# Side-chain requirements of a minibinder against a PilZ domain-containing protein

A protein surface that mixes strands and loops presents a binder with conflicting chemical demands. Nonpolar side chains benefit from being covered, while the polar and charged groups among them pay a price for losing their water. The site considered here, on a PilZ domain-containing protein from an unclassified Methylobacterium, is such a surface.

The target sequence is: MTERRNLPRKRVLKAAKIIFSHGGSVMDCTVRNVSNAGAKLTLPSSVGVPETFTLVIEADGTQHACKLIRRESEAVGVQFVSSLT

The starting design, an 89-residue minibinder that meets the site with two helices, is: DNEERIRKDLRTLVRDLSEFLKKKDIKPKALKAVAKIVVNMLMNIGVPKEIKDLVKELQKEVKKKNPDYKRIKKLLKKILKILKKMLKQ

The predicted pose of the binder on its target:
Amino acid sequence: MTERRNLPRKRVLKAAKIIFSHGGSVMDCTVRNVSNAGAKLTLPSSVGVPETFTLVIEADGTQHACKLIRRESEAVGVQFVSSLT
Amino acid sequence: DNEERIRKDLRTLVRDLSEFLKKKDIKPKALKAVAKIVVNMLMNIGVPKEIKDLVKELQKEVKKKNPDYKRIKKLLKKILKILKKMLKQ
């Protein structure tokens, strides 16, 4: 592995849940490529992911209010609307 | 408010499901994943009995070791048709 010494440090694989506020609809996803402003979420299908939702990181319960900005077949790009604490 | 947000989420589902089911070569894994999403969303809200029964049938099929993917697609199309009618109101 000598030539692979610098994978991007901001690349993460965090198990997470997409939660809709209307009644506890939940989708499993994985957080990838996170920054202060947003993230890429991967999931089995982007069908039905709403324009706004709460992202909950399973490891620590961290929550982000998210706005959907990009939809792909198995991924969505999101913008963090505000920091939840 | 809550009713309006539920309708918005359902309109998104209808749009995405419509585009998904128009695809020529739907992979079995993708079809199963979409079916699970539909079950999860519709089991958690109040829907007409007709939809609820179809969702229960879809759930049973998805849980099988060897699902009948033609039946899953057929059930999804039926559910989509009824959702479109419901949301026109």
């Amino acid at each position: 592995m000598t030539e692979r010494r610098n994978l991007p440090r901001k690349r993460v694989l965090k198990a997470a849940k997409i939660i809709f506020s209307h009644g506890g609809s939940v989708m499993d996803c994985t957080v990838r490529n996170v920054s202060n402003a947003g993230a890429k979420l991967t999931l089995p299908s982007s069908v039905g992911v709403p324009e706004t939702f709460t992202l909950v990181i399973e490891a620590d319960g961290t929550q982000h209010a998210c706005k959907l900005i990009r939809r792909e077949s198995e991924a969505v790009g999101v913008q963090f609307v505000s920091s939840l604490t | 408010d809550n009713e309006e947000r539920i309708r918005k989420d359902l309109r998104t589902l209808v749009r995405d499901l419509s585009e998904f089911l128009k695809k020529k070569d739907i992979k079995p894994k993708a079809l199963k994943a979409v079916a699970k999403i539909v079950v999860n969303m519709l089991m958690n809200i109040g829907v007409p009995k007709e939809i609820k029964d179809l969702v229960k049938e879809l759930q049973k099929e998805v849980k099988k070791k060897n699902p009948d993917y033609k039946r899953i697609k057929k059930l999804l199309k039926k559910i989509l048709k009824i959702l479109k009618k419901m949301l026109k109101q």

All structures and effects on binding described here are computational predictions, not laboratory measurements. Each variant is made from, and compared with, the best design so far, called the reference. Residues belong to the binder unless identified as the target's.

## 1. Asp9Gly and Phe20Leu

On the first helix, Asp9 grazes target Phe20 and Pro50, while the binder's own Phe20 rests against target Val47. Replacing both is strongly disfavored by the calculation, which no longer places the binder reliably. Glycine may loosen the helix and leucine may cover the valine less well, but their effects cannot be separated.

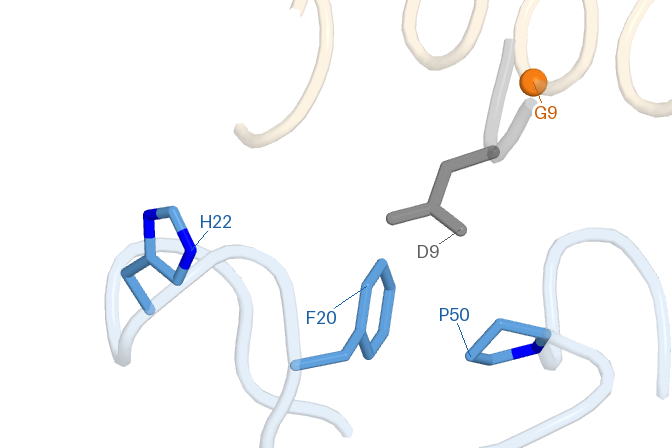
Asp9Gly near target Phe20, His22 and Pro50, with the old side chain gray, the new one orange and target residues blue. Dashes in these pictures mark polar contacts in a single prediction; the text follows the consensus of the predictions, so the two can differ.

## 2. Leu13Phe and Asp16Asn

Leu13 lightly contacts target Val47 and Gly48. One turn along, Asp16 lies against target Val47, hydrogen-bonds to the backbone of target Gly48 and forms a salt bridge with target Arg71. Predicted binding is greatly reduced, and no dependable arrangement emerges. Crowding by the ring or loss of the charge could contribute.

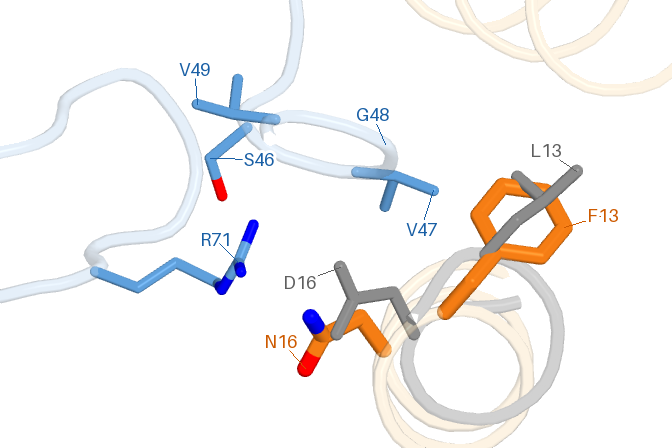
Leu13Phe and Asp16Asn beside target Val47, Gly48 and Arg71.

## 3. Asp9Phe

Asp9, at the margin of target Phe20 and Pro50, now changes alone. The modelled interface deteriorates severely, leaving the binder's position uncertain. Although those neighbors are nonpolar, the space may not suit a large hydrophobic ring.

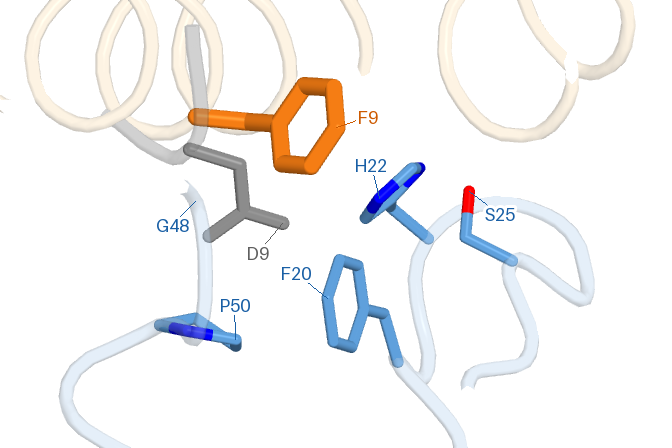
Asp9Phe laid onto the reference pose, near target Phe20, His22 and Pro50.

## 4. Ile37Asn

Ile37, on the second helix, makes only glancing contact with target Met27, Ser45 and Val47. Asparagine is predicted to boost binding greatly, and this variant becomes the reference.

Asn37 sits against target Met27 and hydrogen-bonds to the backbone of target Ser45 and Val47. An amide can both donate and accept hydrogen bonds, so it probably satisfies loop groups that isoleucine cannot. Elsewhere, Met41 gains a backbone hydrogen bond to target Ser25, while Arg5 and Asn40 lose their bonds to target Thr52 and Val26, respectively, and Thr12 leaves target Gly48.

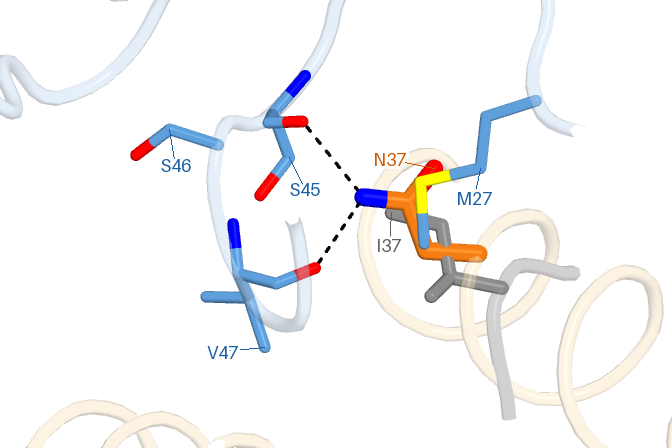
Ile37Asn among target Met27, Ser45, Ser46 and Val47.

## 5. Asn2Tyr and Pro28Lys

Asn2, on the first helix, touches target His22, whereas Pro28, on the second, has no persistent partner. Predicted binding is essentially unchanged, and the reference stays. Tyrosine meets the same histidine and lysine remains unengaged, consistent with a neutral exchange.

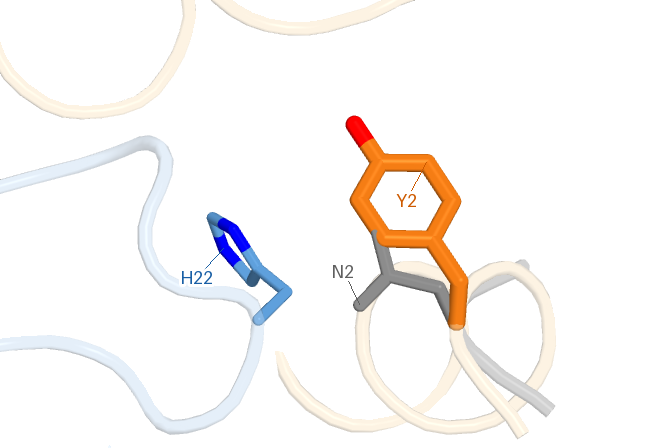
Asn2Tyr beside target His22.

## 6. Arg5Glu and Asn37Met

Arg5, on the first helix, leans on target Ser21, and Asn37 bonds to the backbone of target Ser45 and Val47. This pair is computed to be highly unfavorable. Glu5 meets target His22, and Met37 covers target Met27 and Val47 without hydrogen bonding. The lost bonds are a plausible cause, and a new salt bridge from Lys27 to target Glu74 does not compensate.

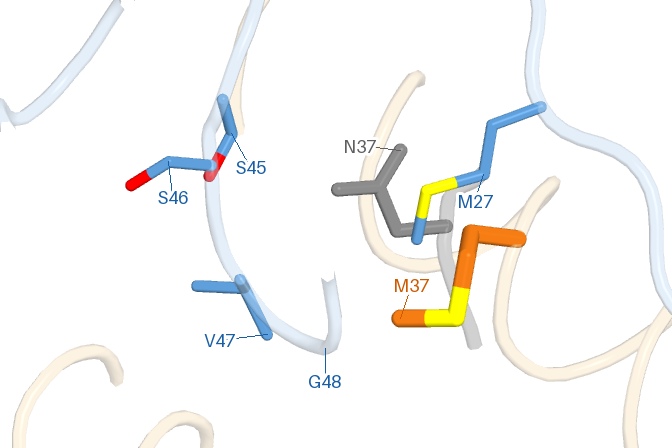
Asn37Met near target Met27, Ser45 and Val47.

## 7. Leu13Ile

Leu13, which skims target Val47 and Gly48, is exchanged for its isomer. The calculation strongly disfavors the change and finds no trustworthy binding geometry. Branching next to the backbone may disturb the helix or its fit against the target loop, although such light contacts do not explain so large an effect.

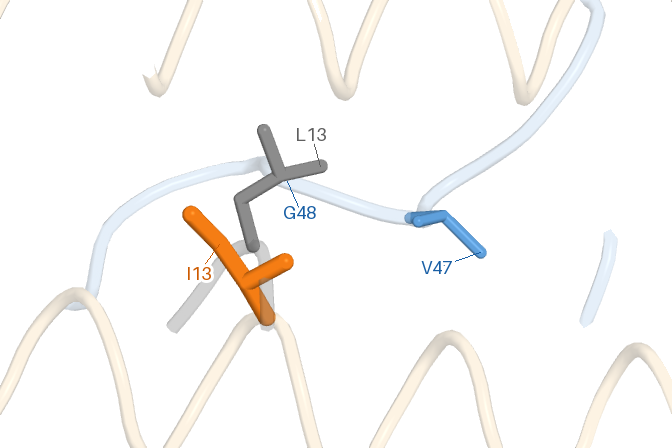
Leu13Ile opposite target Val47 and Gly48.

## 8. Asp16Ser and Phe20Met

Binder Asp16 and Phe20 both touch target Val47, and the aspartate also bonds to target Gly48 and Arg71. The modelled interface fares about equally well, so neither substitution is retained. Ser16 keeps the hydrogen bond to the target backbone, and Met20 still covers the valine. The salt bridge appears dispensable here, perhaps because Leu13, Leu17 and Lys23 gain contacts with target Gly48, Val47 and Ser73, respectively.

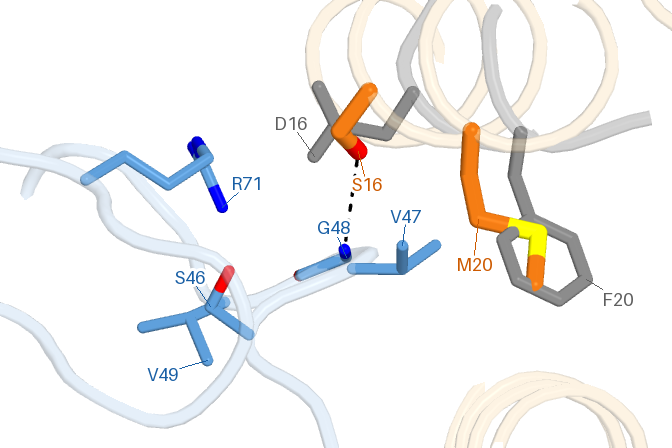
Asp16Ser and Phe20Met near target Val47, Gly48 and Arg71.

## 9. Ile6Ser

Ile6, on the first helix, lies against target His22. Serine is predicted to diminish binding. It scarcely reaches the histidine, and the cost may lie in reduced nonpolar surface or a less stable helix rather than in that particular contact.

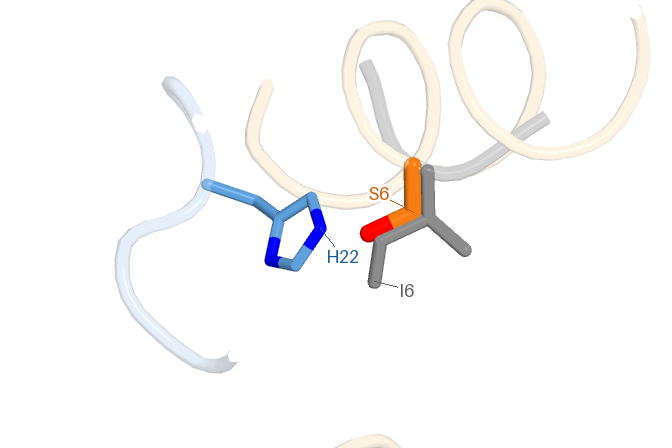
Ile6Ser next to target His22.

## 10. Ile6Arg and Ile45Lys

Ile6 contacts target His22, and Ile45, in the loop after the second helix, contacts target Gly24. With both made cationic, predicted binding is reduced. Arg6 only brushes target Ser21 and Ser25. Lys45 adds a hydrogen bond to the backbone of target Gly24, but Met41 loses its bond to target Ser25. Partly burying either charge may cost more than the new contacts return.

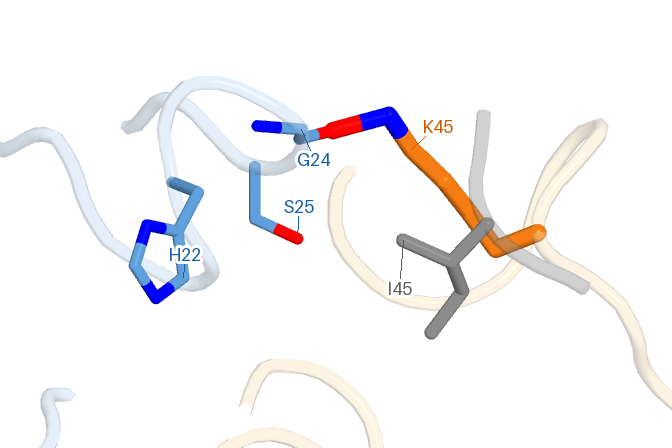
Ile45Lys near target His22, Gly24 and Ser25.

## 11. Asn37Met

Asn37, bonded to the backbone of target Ser45 and Val47, is replaced on its own. The modelled interface deteriorates sharply. Methionine again touches target Met27 and Val47 without those bonds, so this substitution could account for the result of variant 6. Together with the isoleucine comparison, this suggests that polar pairing matters more here than hydrophobic cover.

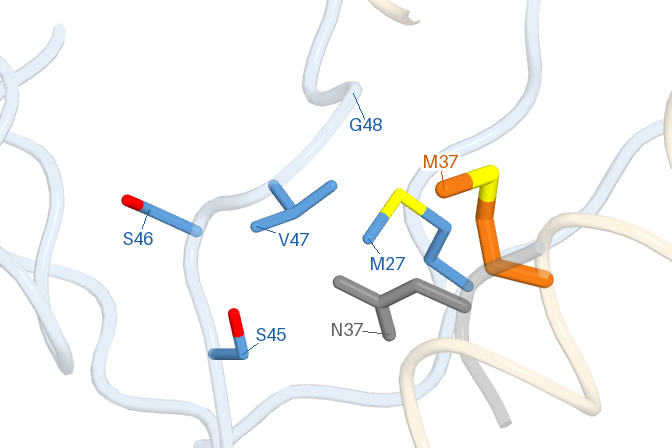
Asn37Met with target Met27 and the target loop from Ser45 to Gly48.

## 12. Asn2Leu and Ile45Leu

Asn2 and Ile45 meet target His22 and Gly24, respectively. Placing leucine at both is computed to be unfavorable. Leu2 retains only marginal contact and Leu45 has no lasting partner, so a looser hold on this target loop is the likely reason.

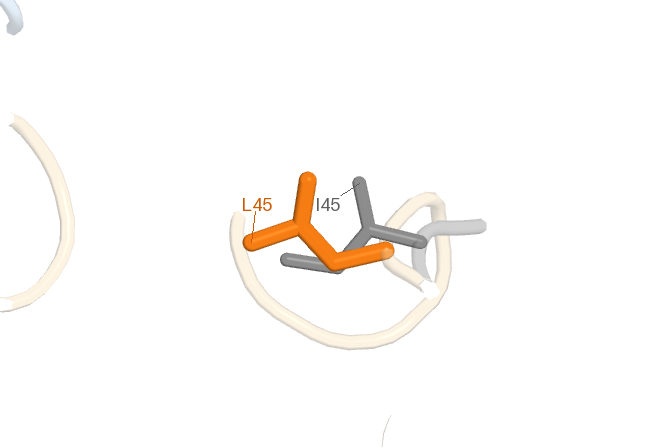
Ile45Leu with the old binder laid onto the new pose, where no target residue is close enough to be drawn.

## 13. Asn44Tyr

Asn44, in the binder's loop, just reaches target Gly24. Tyrosine is predicted to diminish binding severely. Its ring settles against target Phe20 and Ser21, and the binder shifts. Asn40 gains hydrogen bonds, but Asn2 and Ile6 leave target His22 and Asp9 leaves target Phe20. Accommodating the ring apparently displaces the first helix.

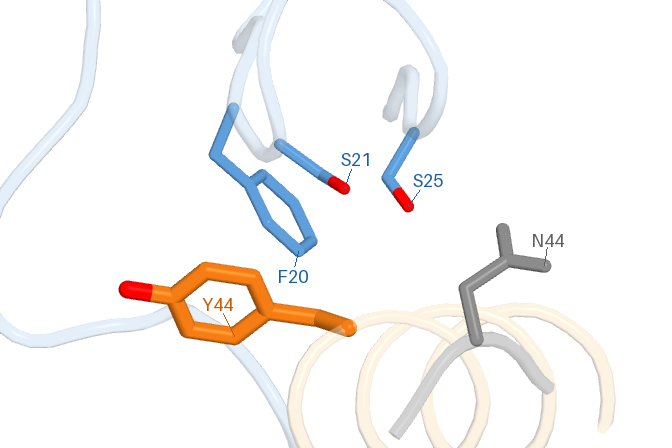
Asn44Tyr near target Phe20, Ser21 and Ser25, with the old binder laid onto the new pose.

## 14. Asp9Leu

In the current reference, Asp9 rests on target Phe20. Leucine is heavily disfavored by the calculation. It makes no stable target contact, and packing by other residues against target His22 and Arg71 is lost. Aspartate may help position the helix through its compact, charged side chain, which glycine, phenylalanine and leucine all lack.

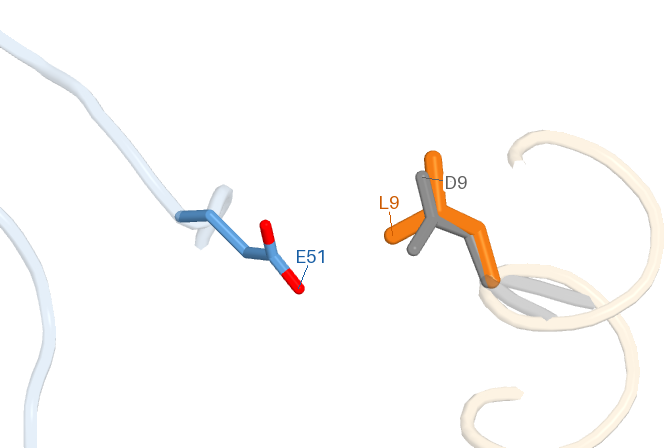
Asp9Leu near target Glu51, with the old binder laid onto the new pose.

## 15. Ile6Val and Asp16Thr

Ile6 touches target His22, while Asp16 engages target Val47, Gly48 and Arg71. The pair is computed to be roughly neutral and is not carried forward. Val6 only grazes target Ser21 but remains nonpolar. Like serine, Thr16 preserves the bond to the backbone of target Gly48 while Leu13 and Leu17 gain contacts, suggesting that this bond matters more than the charge.

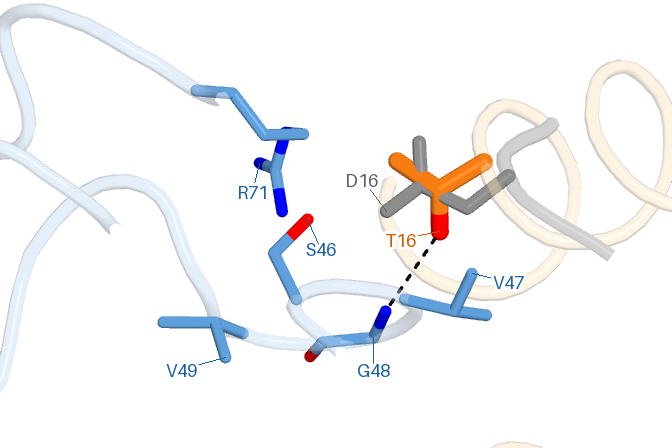
Asp16Thr beside target Val47, Gly48 and Arg71.

## 16. Ile6Leu and Met41His

Ile6 adjoins target His22, and Met41, on the second helix, covers target Phe20 and bonds through its backbone to target Ser25. Predicted binding is reduced. These contacts all survive, and His41 adds a hydrogen bond to the backbone of target Gly48, so the contacts do not explain the decline. Burial of the polar imidazole is one possibility.

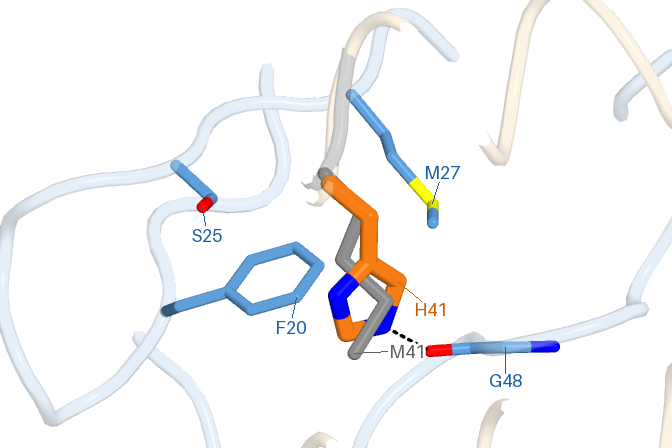
Met41His among target Phe20, Ser25, Met27 and Gly48.

## 17. Leu13Arg and Leu17Phe

Both leucines lie on the first helix at the fringe of target Val47, with Leu13 also near target Gly48. The modelled interface deteriorates drastically, and the binder has no well-defined placement. A buried charge or the added bulk may obstruct its approach to the loop.

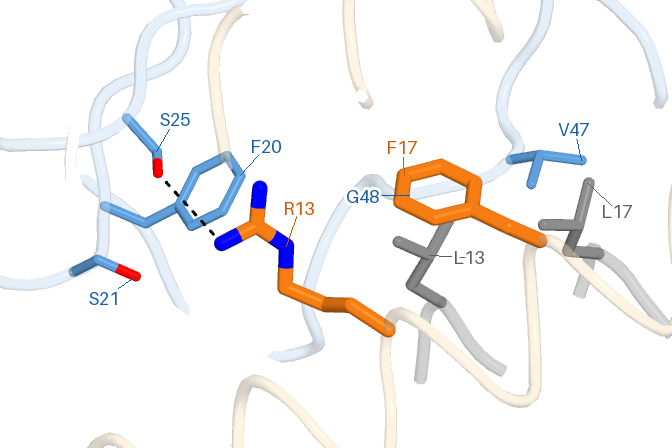
Leu13Arg and Leu17Phe near target Phe20, Val47 and Gly48.

## 18. Asp1Ser and Arg5Glu

Asp1, at the amino terminus, has no consistent target contact, and Arg5 touches target Ser21. This pair is favored by the calculation, and the variant becomes the reference.

Ser1 remains free and Glu5 only brushes target His22. However, Asn2 now hydrogen-bonds to that histidine as Ile6 releases it, while Asp9 and Leu13 settle against target Pro50 and Gly48, respectively. The benefit may therefore come from reseating the first helix, and neither substitution can be credited alone.

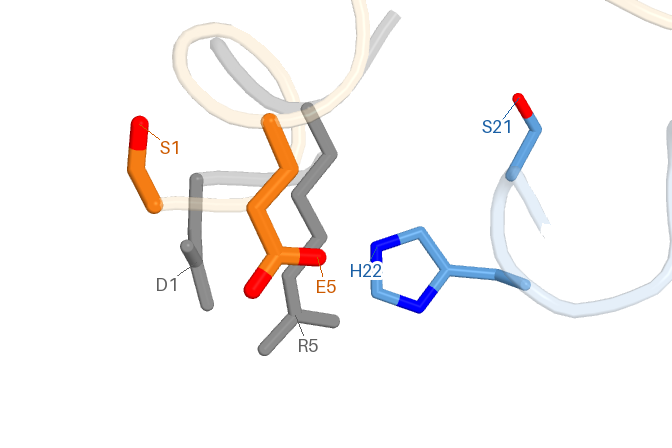
Asp1Ser and Arg5Glu with target Ser21 and His22.

## What the target wants from a binder

The best design carries Asp1Ser, Arg5Glu and Ile37Asn, and its predicted binding is greatly improved over the start, with a confidently modelled interface.

Its sequence is: SNEEEIRKDLRTLVRDLSEFLKKKDIKPKALKAVAKNVVNMLMNIGVPKEIKDLVKELQKEVKKKNPDYKRIKKLLKKILKILKKMLKQ

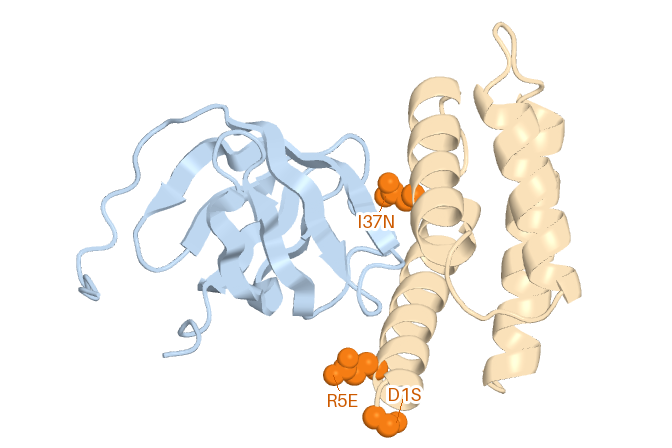
The final complex, with the target pale blue, the binder pale orange and side chains that differ from the start as orange spheres.

The predictions favor a binder that hydrogen-bonds to the target backbone from Ser45 to Gly48. Asparagine at position 37 is the clearest preference. Position 16 suits a small hydrogen-bonding side chain, with serine and threonine matching aspartate in the pairs tested. Around these bonds, the favored design supplies nonpolar cover: Leu13 on target Gly48, Phe20 and Val34 on target Val47, Ala33 on target Pro44, and Met41 on target Phe20. Asp9 adjoins target Phe20 and Pro50, Asn2 bonds to target His22, and Asn44 and Ile45 meet target Gly24.

The predictions argue against hydrophobic replacements for Asp9 or Asn37, even a conservative change at Leu13, a bulky ring at position 44, and serine at position 6. Several of these residues contact the target only lightly before substitution, so sparse contact is no assurance that a position is free to vary.